# Recognizing a basic helical surface: a minibinder on integration host factor

The target is integration host factor from *Collinsella*, a DNA-binding protein; the chain shown may be a single domain of it.

Target sequence: MSDSANKLPALTDEQRRANLEKATAVRKERKALLDLVRQGSVTFEQASADPKYWRIPVVRLLIAVPGVGKTKATQLMAQAGIAPNRRVKGLGRRQRDYIIAHLPGFKD

The starting design is a 78-residue helical minibinder.

Starting design: QRQQEIRELEQRLRQYMQQIKQQLQQQGVPFDEEVEEIFELMIEIFRAMAEFTGNVQRTFQEFIAALEDFFQEKLQEQ

A model of the two together, with the target as the first chain:
């Protein structure tokens, strides 16, 4: 478990800066994608099928859905049996269907 | 009692999360509010799932594995 994490050499200042810039860009892109969900422009179902959303944690996507706050999102994760770090790409069909059926405004 | 067991294992999860945070910082992985937020969400999910399933030990082991996966994915983002 710890072999690669314990043996890596110290990063240079340039490497640290590049890592920070990459992380910032990723965070900005994910915020824009989630804002579309918050606005109702992209549904959970649409986002789950879109590769741009696939590396976003499922719980963060859920919280972006209108009418779903932190409490509801964590309850849905537990009820659907979804691992807490699960990314959208890794969501099983039964888990996805469970979420869709329990979102606000669901229709058969 | 199940509630006492959940509290004990939650504390162990938090200790493991602190170790992961320290290792990420040593690797030069940017630590930010996103990591803190995810860790707190995972704790809330742990409590809910442990109560929902009634199997606190199994839930704990699943969350340890999830934290290990989180660490590896954070390293890959670099």
């Amino acid at each position: 478990m710890s072999d690669s994490a314990n043996k890596l050499p110290a990063l240079t200042d340039e490497q640290r800066r590049a890592n920070l810039e990459k992380a910032t860009a990723v965070r900005k892109e994910r915020k824009a994608l989630l804002d579309l969900v918050r606005q109702g422009s992209v549904t959970f179902e649409q986002a789950s099928a879109d590769p741009k959303y696939w590396r976003i944690p499922v719980v963060r996507l859920l919280i972006a859905v209108p009418g779903v706050g932190k409490t509801k999102a964590t309850q849905l994760m537990a009820q659907a049996g979804i691992a807490p770090n699960r990314r959208v790409k890794g969501l099983g069909r039964r888990q996805r269907d469970y979420i869709i059926a329990h979102l606000p405004g669901f229709k058969d | 009692q199940r509630q006492q067991e959940i509290r004990e294992l939650e504390q162990r999860l938090r200790q493991y999360m602190q170790q992961i945070k320290q290792q990420l910082q040593q690797q030069g992985v940017p630590f930010d509010e996103e990591v803190e937020e995810i860790f707190e969400l995972m704790i809330e999910i742990f409590r809910a799932m442990a109560e929902f399933t009634g199997n606190v030990q199994r839930t704990f082991q699943e969350f340890i594995a999830a934290l290990e996966d989180f660490f590896q994915e954070k390293l890959q983002e670099q």

Its second helix supplies most of the interface. Ile38, Leu41, Met42, Ile45, Met49 and Phe52 of the binder lie along a largely nonpolar strip of the target running from Pro57 and Val59 through Ile63, Thr74 and Met77 to Pro84. Around that strip the target is rich in arginine and lysine, and binder acids answer them: Asp32 pairs with Arg27, Glu34 with Arg30, Glu37 with Arg60 and Glu44 with Lys70. From the third helix, Phe63 and Ala66 reach Pro84, while Glu73 and Glu77 pair with Arg87.

Structures and outcomes here are all computed, not measured, so every statement about binding is a prediction. Each mutant is compared with the baseline, meaning the best design so far.

## I38W/D69H

Ile38, on helix 2, rests against target Pro57 and Arg60. Asp69, on helix 3, only grazes Asn85. The mutations bring in a large aromatic ring and an imidazole.

Flag on I38W/D69H: possible no-op for predicted affinity. The baseline stays as it was. Trp38 keeps both old contacts and adds Asn85, but Ala66 loses Pro84 and Glu77 loses its salt bridge with Arg87. The gains and losses plausibly offset each other.

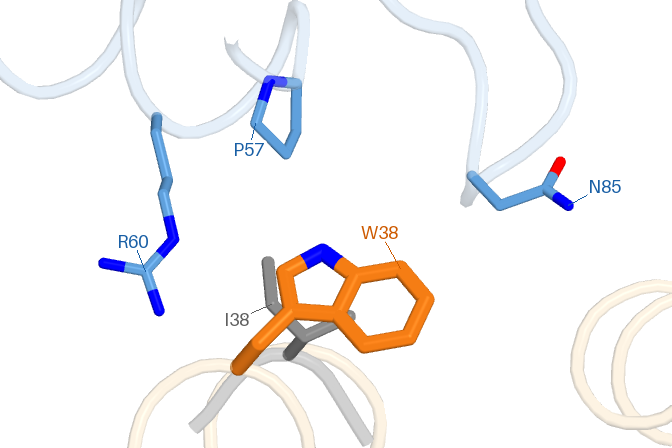
Close-up of I38W, with the old side chain in gray, the new one in orange and target residues Pro57, Arg60 and Asn85 in blue. Here and below, any dashes link polar atoms that lie close in one sampled model; the description keeps to bonds found in a majority of the models.

## F63L/F70H

Both phenylalanines sit on helix 3. Phe63 lies against target Pro84, and Phe70 makes slight contact with Asn85. One becomes a smaller aliphatic residue, the other a polar ring.

Effect on the binder's predicted hold on the target: much looser. The baseline is kept. The model gives no reliable placement for this mutant, so its new contacts are unknown. Lost aromatic, nonpolar surface may contribute, but the two mutations cannot be separated.

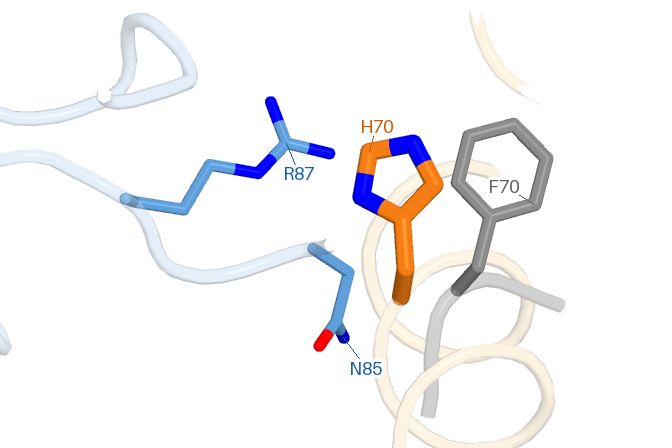
Close-up of F70H, laid onto the earlier design's pose, near target residues Asn85 and Arg87.

## L41S/E77D

Leu41, mid-helix 2, is buried against target Val59, Ile63 and Lys70. Glu77, near the end of helix 3, forms salt bridges with Arg30 and Arg87, and its backbone hydrogen-bonds to Lys22. Serine is small and polar; aspartate keeps the charge on a shorter side chain.

Modelled in complex with the target, the L41S/E77D mutant is seemingly a far weaker binder, and the baseline does not change. Its pose is too uncertain to read contacts from. A polar serine probably suits the nonpolar site at 41 poorly, though E77D may share the blame.

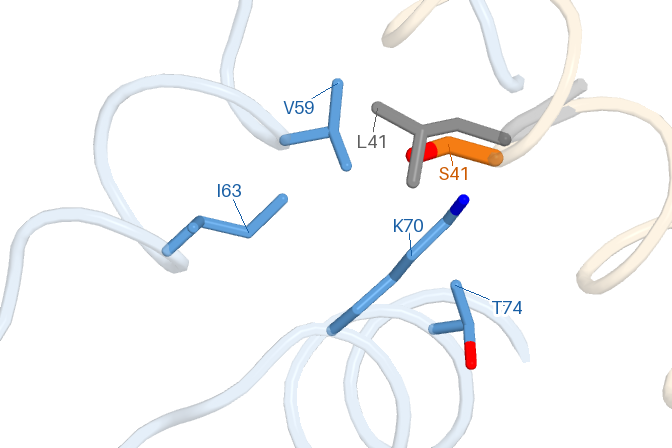
Close-up of L41S, with target residues Val59, Ile63, Lys70 and Thr74.

## Q25L/E34R

Gln25, on helix 1, touches target Arg16 lightly. Glu34, on helix 2, pairs with Arg30, and its backbone hydrogen-bonds to Arg60. Here leucine replaces the first, and arginine reverses the charge of the second.

For the Q25L/E34R mutant, predicted binding probably deteriorates, and by a wide margin. The baseline remains. No dependable pose emerges, but placing a positive charge among target arginines is likely to be repulsive.

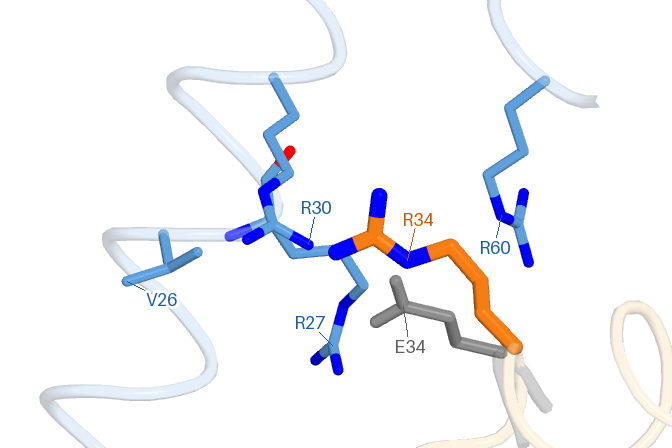
Close-up of E34R, laid onto the earlier design's pose, with target residues Val26, Arg27, Arg30 and Arg60.

## E34V/A66K

Glu34 changes again, this time to an uncharged, nonpolar valine. Ala66, on helix 3, sits against target Pro84 and gives a backbone hydrogen bond to Asn85; it becomes a long, charged lysine.

I'd call E34V/A66K a heavy loser for predicted binding. The baseline stands. Again the mutant's placement cannot be trusted. Valine cannot form the salt bridge with Arg30, which may matter here, but A66K is an equally open suspect.

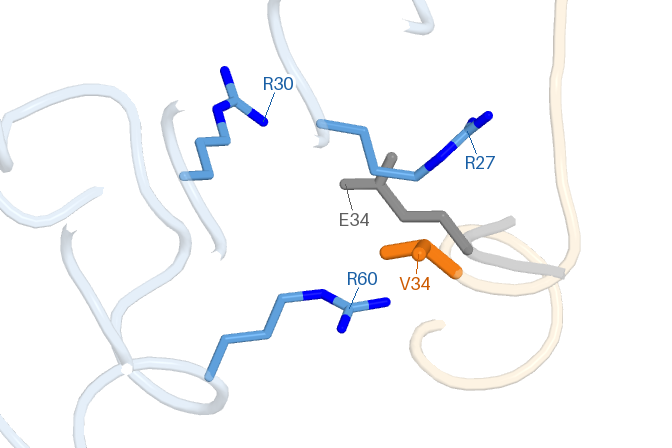
Close-up of E34V, laid onto the earlier design's pose, with target residues Arg27, Arg30 and Arg60.

## P30E/I38K

Pro30, in the loop before helix 2, covers target Asn19, Leu20 and Ala23. Ile38 still meets Pro57 and Arg60. Both nonpolar residues become charged.

Flag on P30E/I38K: possible affinity loss, predicted to be large. The baseline is unchanged. The new contacts cannot be resolved. Charge is a poor match for nonpolar neighbors such as Leu20 and Pro57, and Lys38 would also approach the like-charged Arg60.

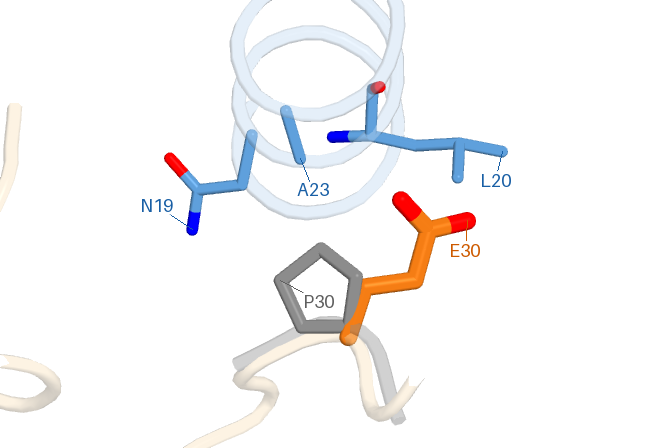
Close-up of P30E, laid onto the earlier design's pose, with target residues Asn19, Leu20 and Ala23.

## Q27M/E73P

Gln27, at the end of helix 1, brushes target Leu11. Glu73, on helix 3, forms a salt bridge with Arg87. Methionine makes the first site nonpolar; proline removes the charge from the second.

Effect on the binder's predicted hold on the target: looser. The baseline carries on. The model does not settle on a clear pose. Proline both discards the acid facing Arg87 and tends to disrupt helices, so E73P is a reasonable suspect, though not an isolated one.

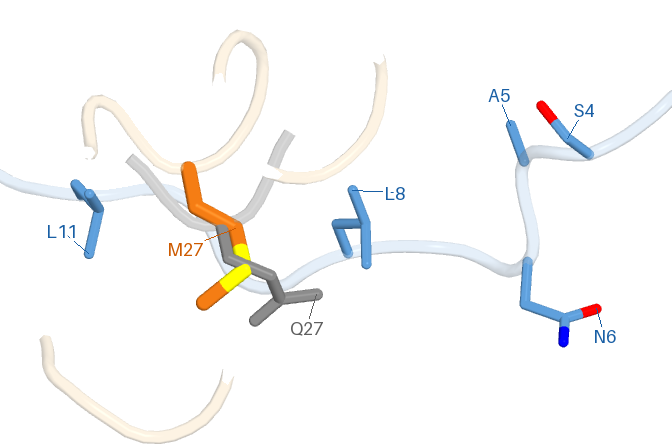
Close-up of Q27M, with target residues Ser4, Ala5, Asn6, Leu8 and Leu11.

## I38M/Q61E

Ile38, touching Pro57 and Arg60, becomes methionine, which is longer and more flexible but still nonpolar. Gln61, on helix 3, has no steady contact with the target and becomes glutamate.

Modelled in complex with the target, the I38M/Q61E mutant is seemingly a far stronger binder, and it becomes the new baseline. Met38 keeps Pro57 and exchanges Arg60 for Val59, a more nonpolar pairing that may help. Glu61 still makes no steady contact, but its share in the gain is untested.

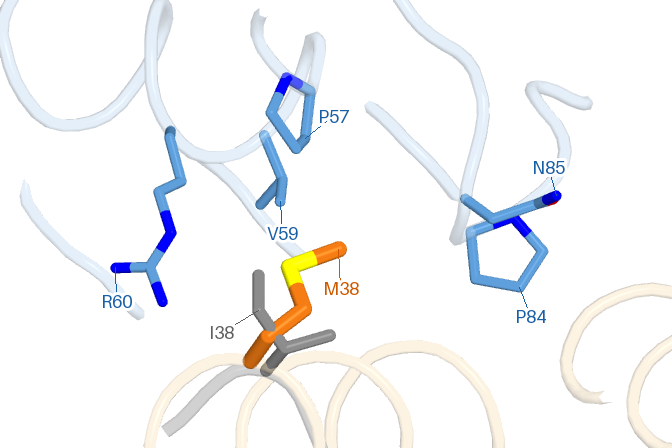
Close-up of I38M, with target residues Pro57, Val59, Arg60, Pro84 and Asn85.

## E37H/E77F

Glu37, on helix 2, holds target Arg60 in a salt bridge. In the current baseline, Glu77 makes only light contact with Lys22, Arg30 and Arg55. Both acids are replaced by rings.

For the E37H/E77F mutant, predicted binding probably deteriorates sharply. The baseline is retained. His37 has no steady contact with the target, and Phe77 just reaches Arg55. Losing the acid opposite Arg60 is a likely part of the cost.

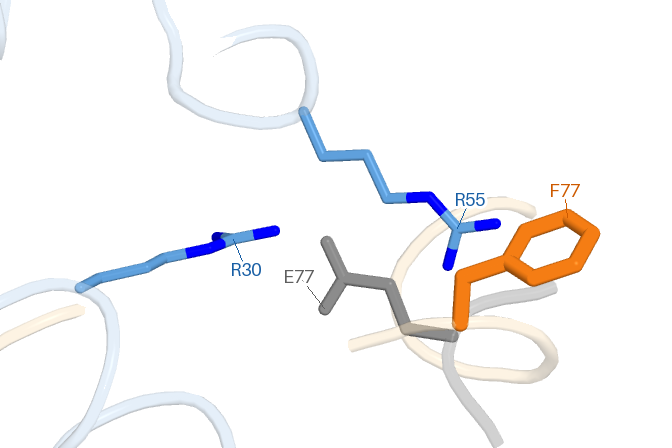
Close-up of E77F, with target residues Arg30 and Arg55.

## E37S/L41I

Glu37 and its salt bridge with Arg60 are tested again, now with a small, neutral serine. Leu41, against Val59, Ile63 and Lys70, becomes its isomer isoleucine.

I'd call E37S/L41I a loser for predicted binding, by a wide margin. The baseline holds. Ser37 does hydrogen-bond to Arg60, and Ile41 keeps Val59 and Ile63 but loses Lys70. A neutral hydrogen bond probably replaces a salt bridge only in part; the effect of the reshaped side chain at 41 cannot be separated from it.

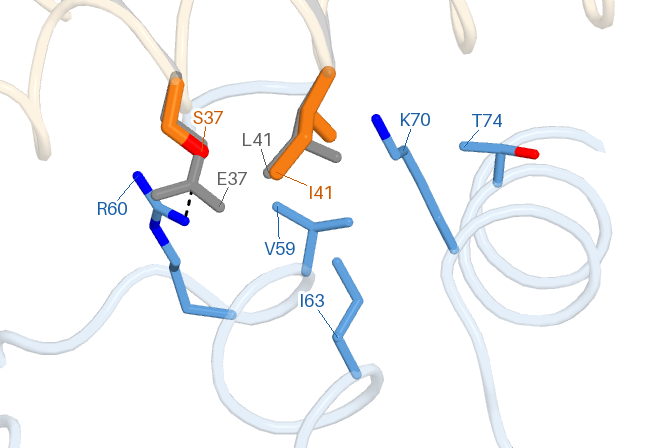
Close-up of L41I and E37S, with target residues Val59, Arg60, Ile63, Lys70 and Thr74.

## F52L/E77K

Phe52, toward the end of helix 2, lies over target Gln79. Glu77 lightly touches Lys22, Arg30 and Arg55. Leucine trims the first, and lysine inverts the charge of the second.

Flag on F52L/E77K: possible loss of predicted affinity. The baseline stays in place. The binder adopts a different pose, in which neither new residue has a steady target contact. Lysine beside a basic surface is unfavorable in principle, but the shifted pose obscures the cause.

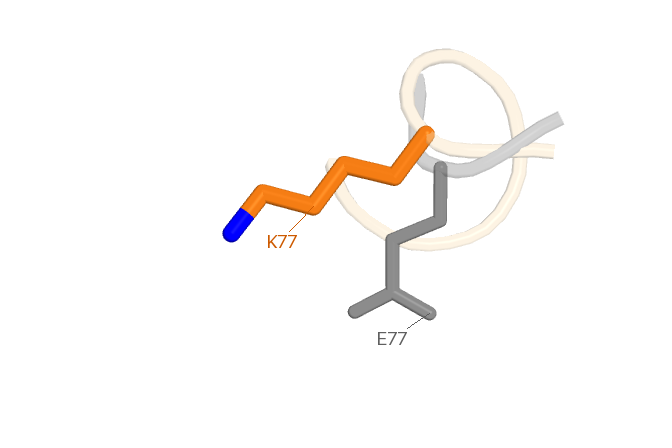
Close-up of E77K, with the old binder laid onto the new pose and no target residue near enough to be drawn.

## M49K

Met49, on helix 2, contacts target Ala78 and Gly81. Lysine is also long, but carries a positive charge.

Effect on the binder's predicted hold on the target: tighter. This mutant is the new baseline. Lys49 keeps Ala78 but gives up Gly81, and Pro30 loses Leu20. The listed contacts shrink, so they do not explain the gain.

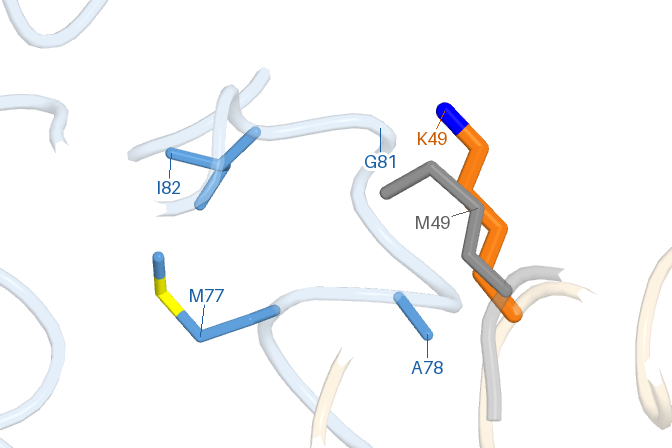
Close-up of M49K, with target residues Met77, Ala78, Gly81 and Ile82.

## D69P/F70V

Asp69 and Phe70 are neighbors on helix 3, and both lightly touch target Asn85. They become proline and valine.

Modelled in complex with the target, the D69P/F70V mutant is seemingly a weaker binder. The baseline is not replaced. Pro69 loses its contact, while Val70 keeps a slight one. Proline's tendency to disturb helices may be responsible, but F70V is not excluded.

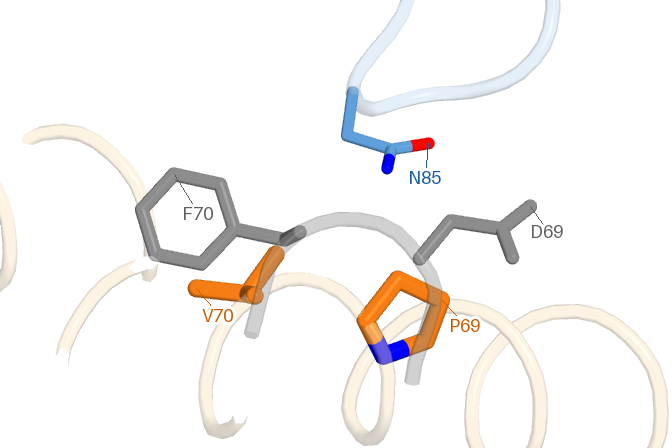
Close-up of F70V and D69P, with target residue Asn85.

## M38V/L41N

Met38 covers Pro57 and Val59; Leu41 covers Val59, Ile63 and Lys70. Valine is shorter than methionine, and asparagine is polar.

For the M38V/L41N mutant, predicted binding probably deteriorates badly. The baseline persists. Val38 has no steady contact, and Asn41 retains only Val59. Pro30 regains Leu20, Glu37 lies against Arg60, and Met42 trades Pro84 for Asn85. These changes seemingly do not repay the lost nonpolar cover.

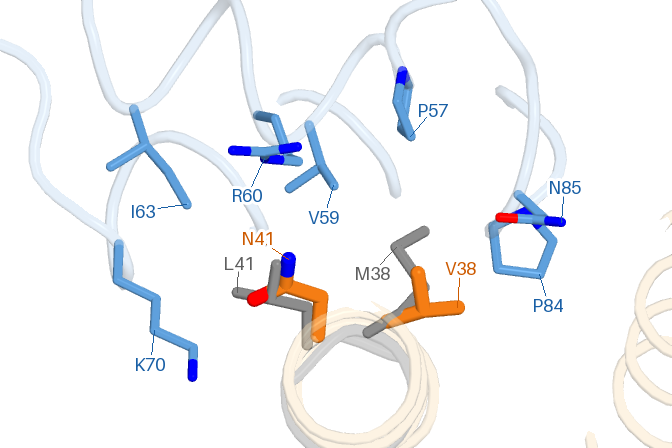
Close-up of L41N and M38V, with target residues Pro57, Val59, Arg60, Ile63, Lys70, Pro84 and Asn85.

## N55D

Asn55 lies in the loop between helices 2 and 3, without a steady target contact. Aspartate is similar in size and adds a negative charge.

I'd call N55D neutral for predicted binding. The baseline remains. Asp55 also stays clear of the target, which fits the result.

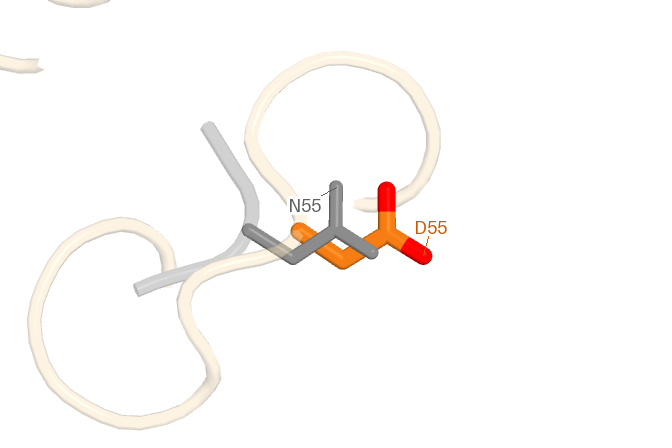
Close-up of N55D, with no target residue near enough to be drawn.

## A48I/E73R

Ala48, on helix 2, meets target Gln75. Glu73 again forms its salt bridge with Arg87. Isoleucine adds nonpolar bulk, while arginine reverses charge.

Flag on A48I/E73R: possible loss of predicted affinity. The baseline is unaltered. Ile48 adds Thr74 and Ala78, but Glu44, Lys49 and Phe52 lose their contacts with Lys70, Ala78 and Gln79. Arg73 now lies against the like-charged Arg87, a probable penalty, although the bulk at 48 may also cost something.

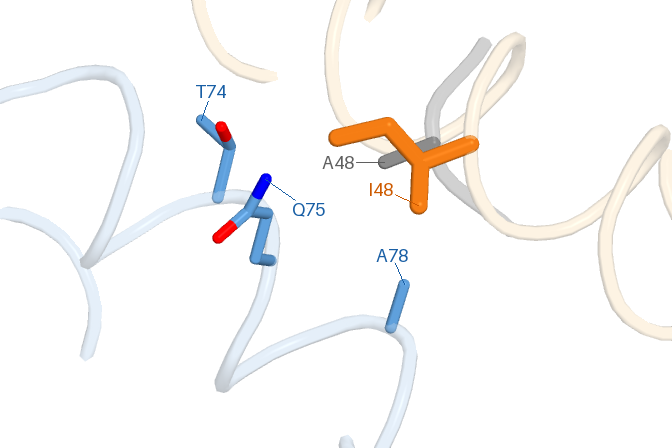
Close-up of A48I, with target residues Thr74, Gln75 and Ala78.

## I45Y

Ile45, central on helix 2, nestles among target Val59, Thr74, Met77 and Pro84. Tyrosine is larger and carries a hydroxyl.

Effect on the binder's predicted hold on the target: much looser. The baseline survives. Tyr45 gains Ala78 and hydrogen bonds to the backbone of Met77, Ala78 and Ile82, but loses Val59, and Met42 loses Pro84. The bulky, partly polar side chain probably fits this nonpolar site poorly, despite its new hydrogen bonds.

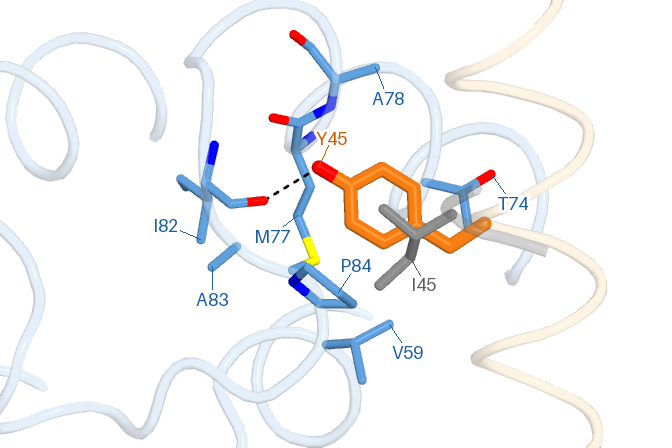
Close-up of I45Y, with target residues Val59, Thr74, Met77, Ala78, Ile82, Ala83 and Pro84.

## F63H/F71M

Phe63 lies against target Pro84, and Phe71 has no steady target contact. Histidine keeps a ring at 63; methionine removes one at 71.

Modelled in complex with the target, the F63H/F71M mutant is seemingly no different as a binder. The baseline is kept. His63 still covers Pro84, which may be why the change is tolerated, and Met71 remains out of contact.

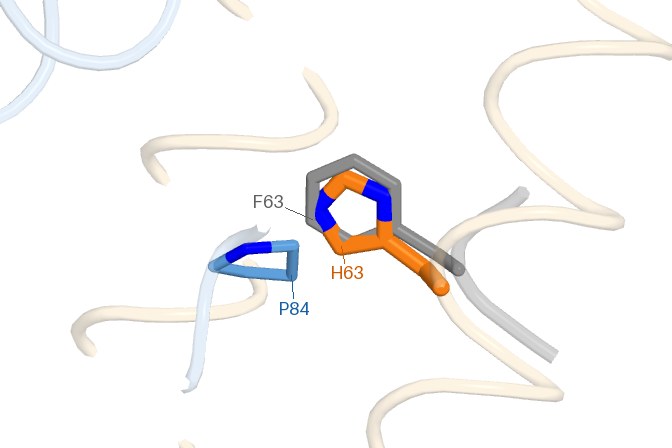
Close-up of F63H, with target residue Pro84.

## D32S/D69E

In the current baseline, Asp32 no longer has a steady target contact, and Asp69 just reaches Asn85. Serine removes a charge; glutamate keeps one on a longer side chain.

For the D32S/D69E mutant, predicted binding probably improves, and it becomes the new baseline. Ser32 stays out of contact and Glu69 still only skims Asn85. The visible gain is at unmutated Phe31, which now covers Leu20, Ala23 and Thr24. That added nonpolar contact may account for the improvement, without showing which mutation matters.

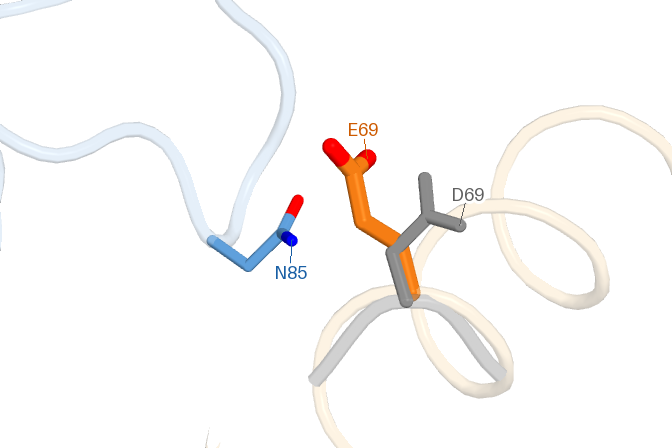
Close-up of D69E, with target residue Asn85.

## The final design

The last baseline is the overall best, predicted to bind far better than the start. It carries D32S, I38M, M49K, Q61E and D69E.

Final design: QRQQEIRELEQRLRQYMQQIKQQLQQQGVPFSEEVEEMFELMIEIFRAKAEFTGNVQRTFEEFIAALEEFFQEKLQEQ

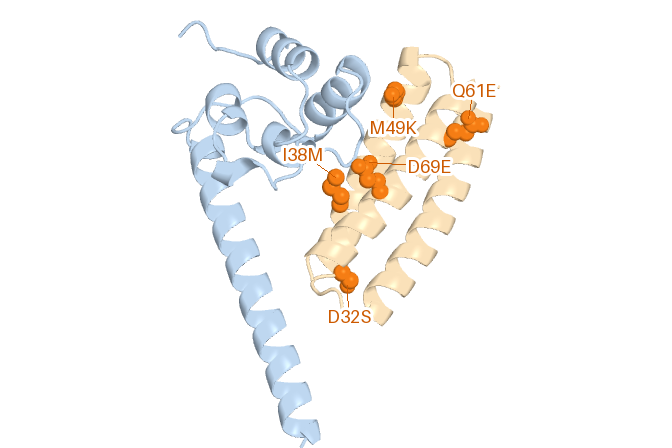
The whole final complex, with the target in pale blue, the binder in pale orange and the side chains that differ from the start as orange spheres.

## What this target wants from a binder

The predictions favor a nonpolar ridge on helix 2. Ile45 has the clearest support, since tyrosine alone is costly there. Leu41 looks equally demanding: serine, asparagine and even isoleucine accompany large losses, though always with a second mutation. At 38, methionine appears in the largest gain, tryptophan in a neutral pair, and lysine and valine in poor ones. Near Leu20, Phe31 and Pro30 favor nonpolar cover.

Around that ridge, the predictions favor acids facing the target's arginines: Glu34 toward Arg27 or Arg30, Glu37 toward Arg60, and Glu73 and Glu77 toward Arg87. Neutral or basic replacements at these sites all occur in weaker mutants, but never alone. Positive charge is not excluded everywhere, since M49K helps by itself beside Ala78.

At 63, a ring over Pro84 seems sufficient. Position 55, away from the target, tolerates a change of charge. The choices to avoid are polar groups in the nonpolar strip, basic side chains facing Arg30 or Arg87, and, more tentatively, proline within helix 3.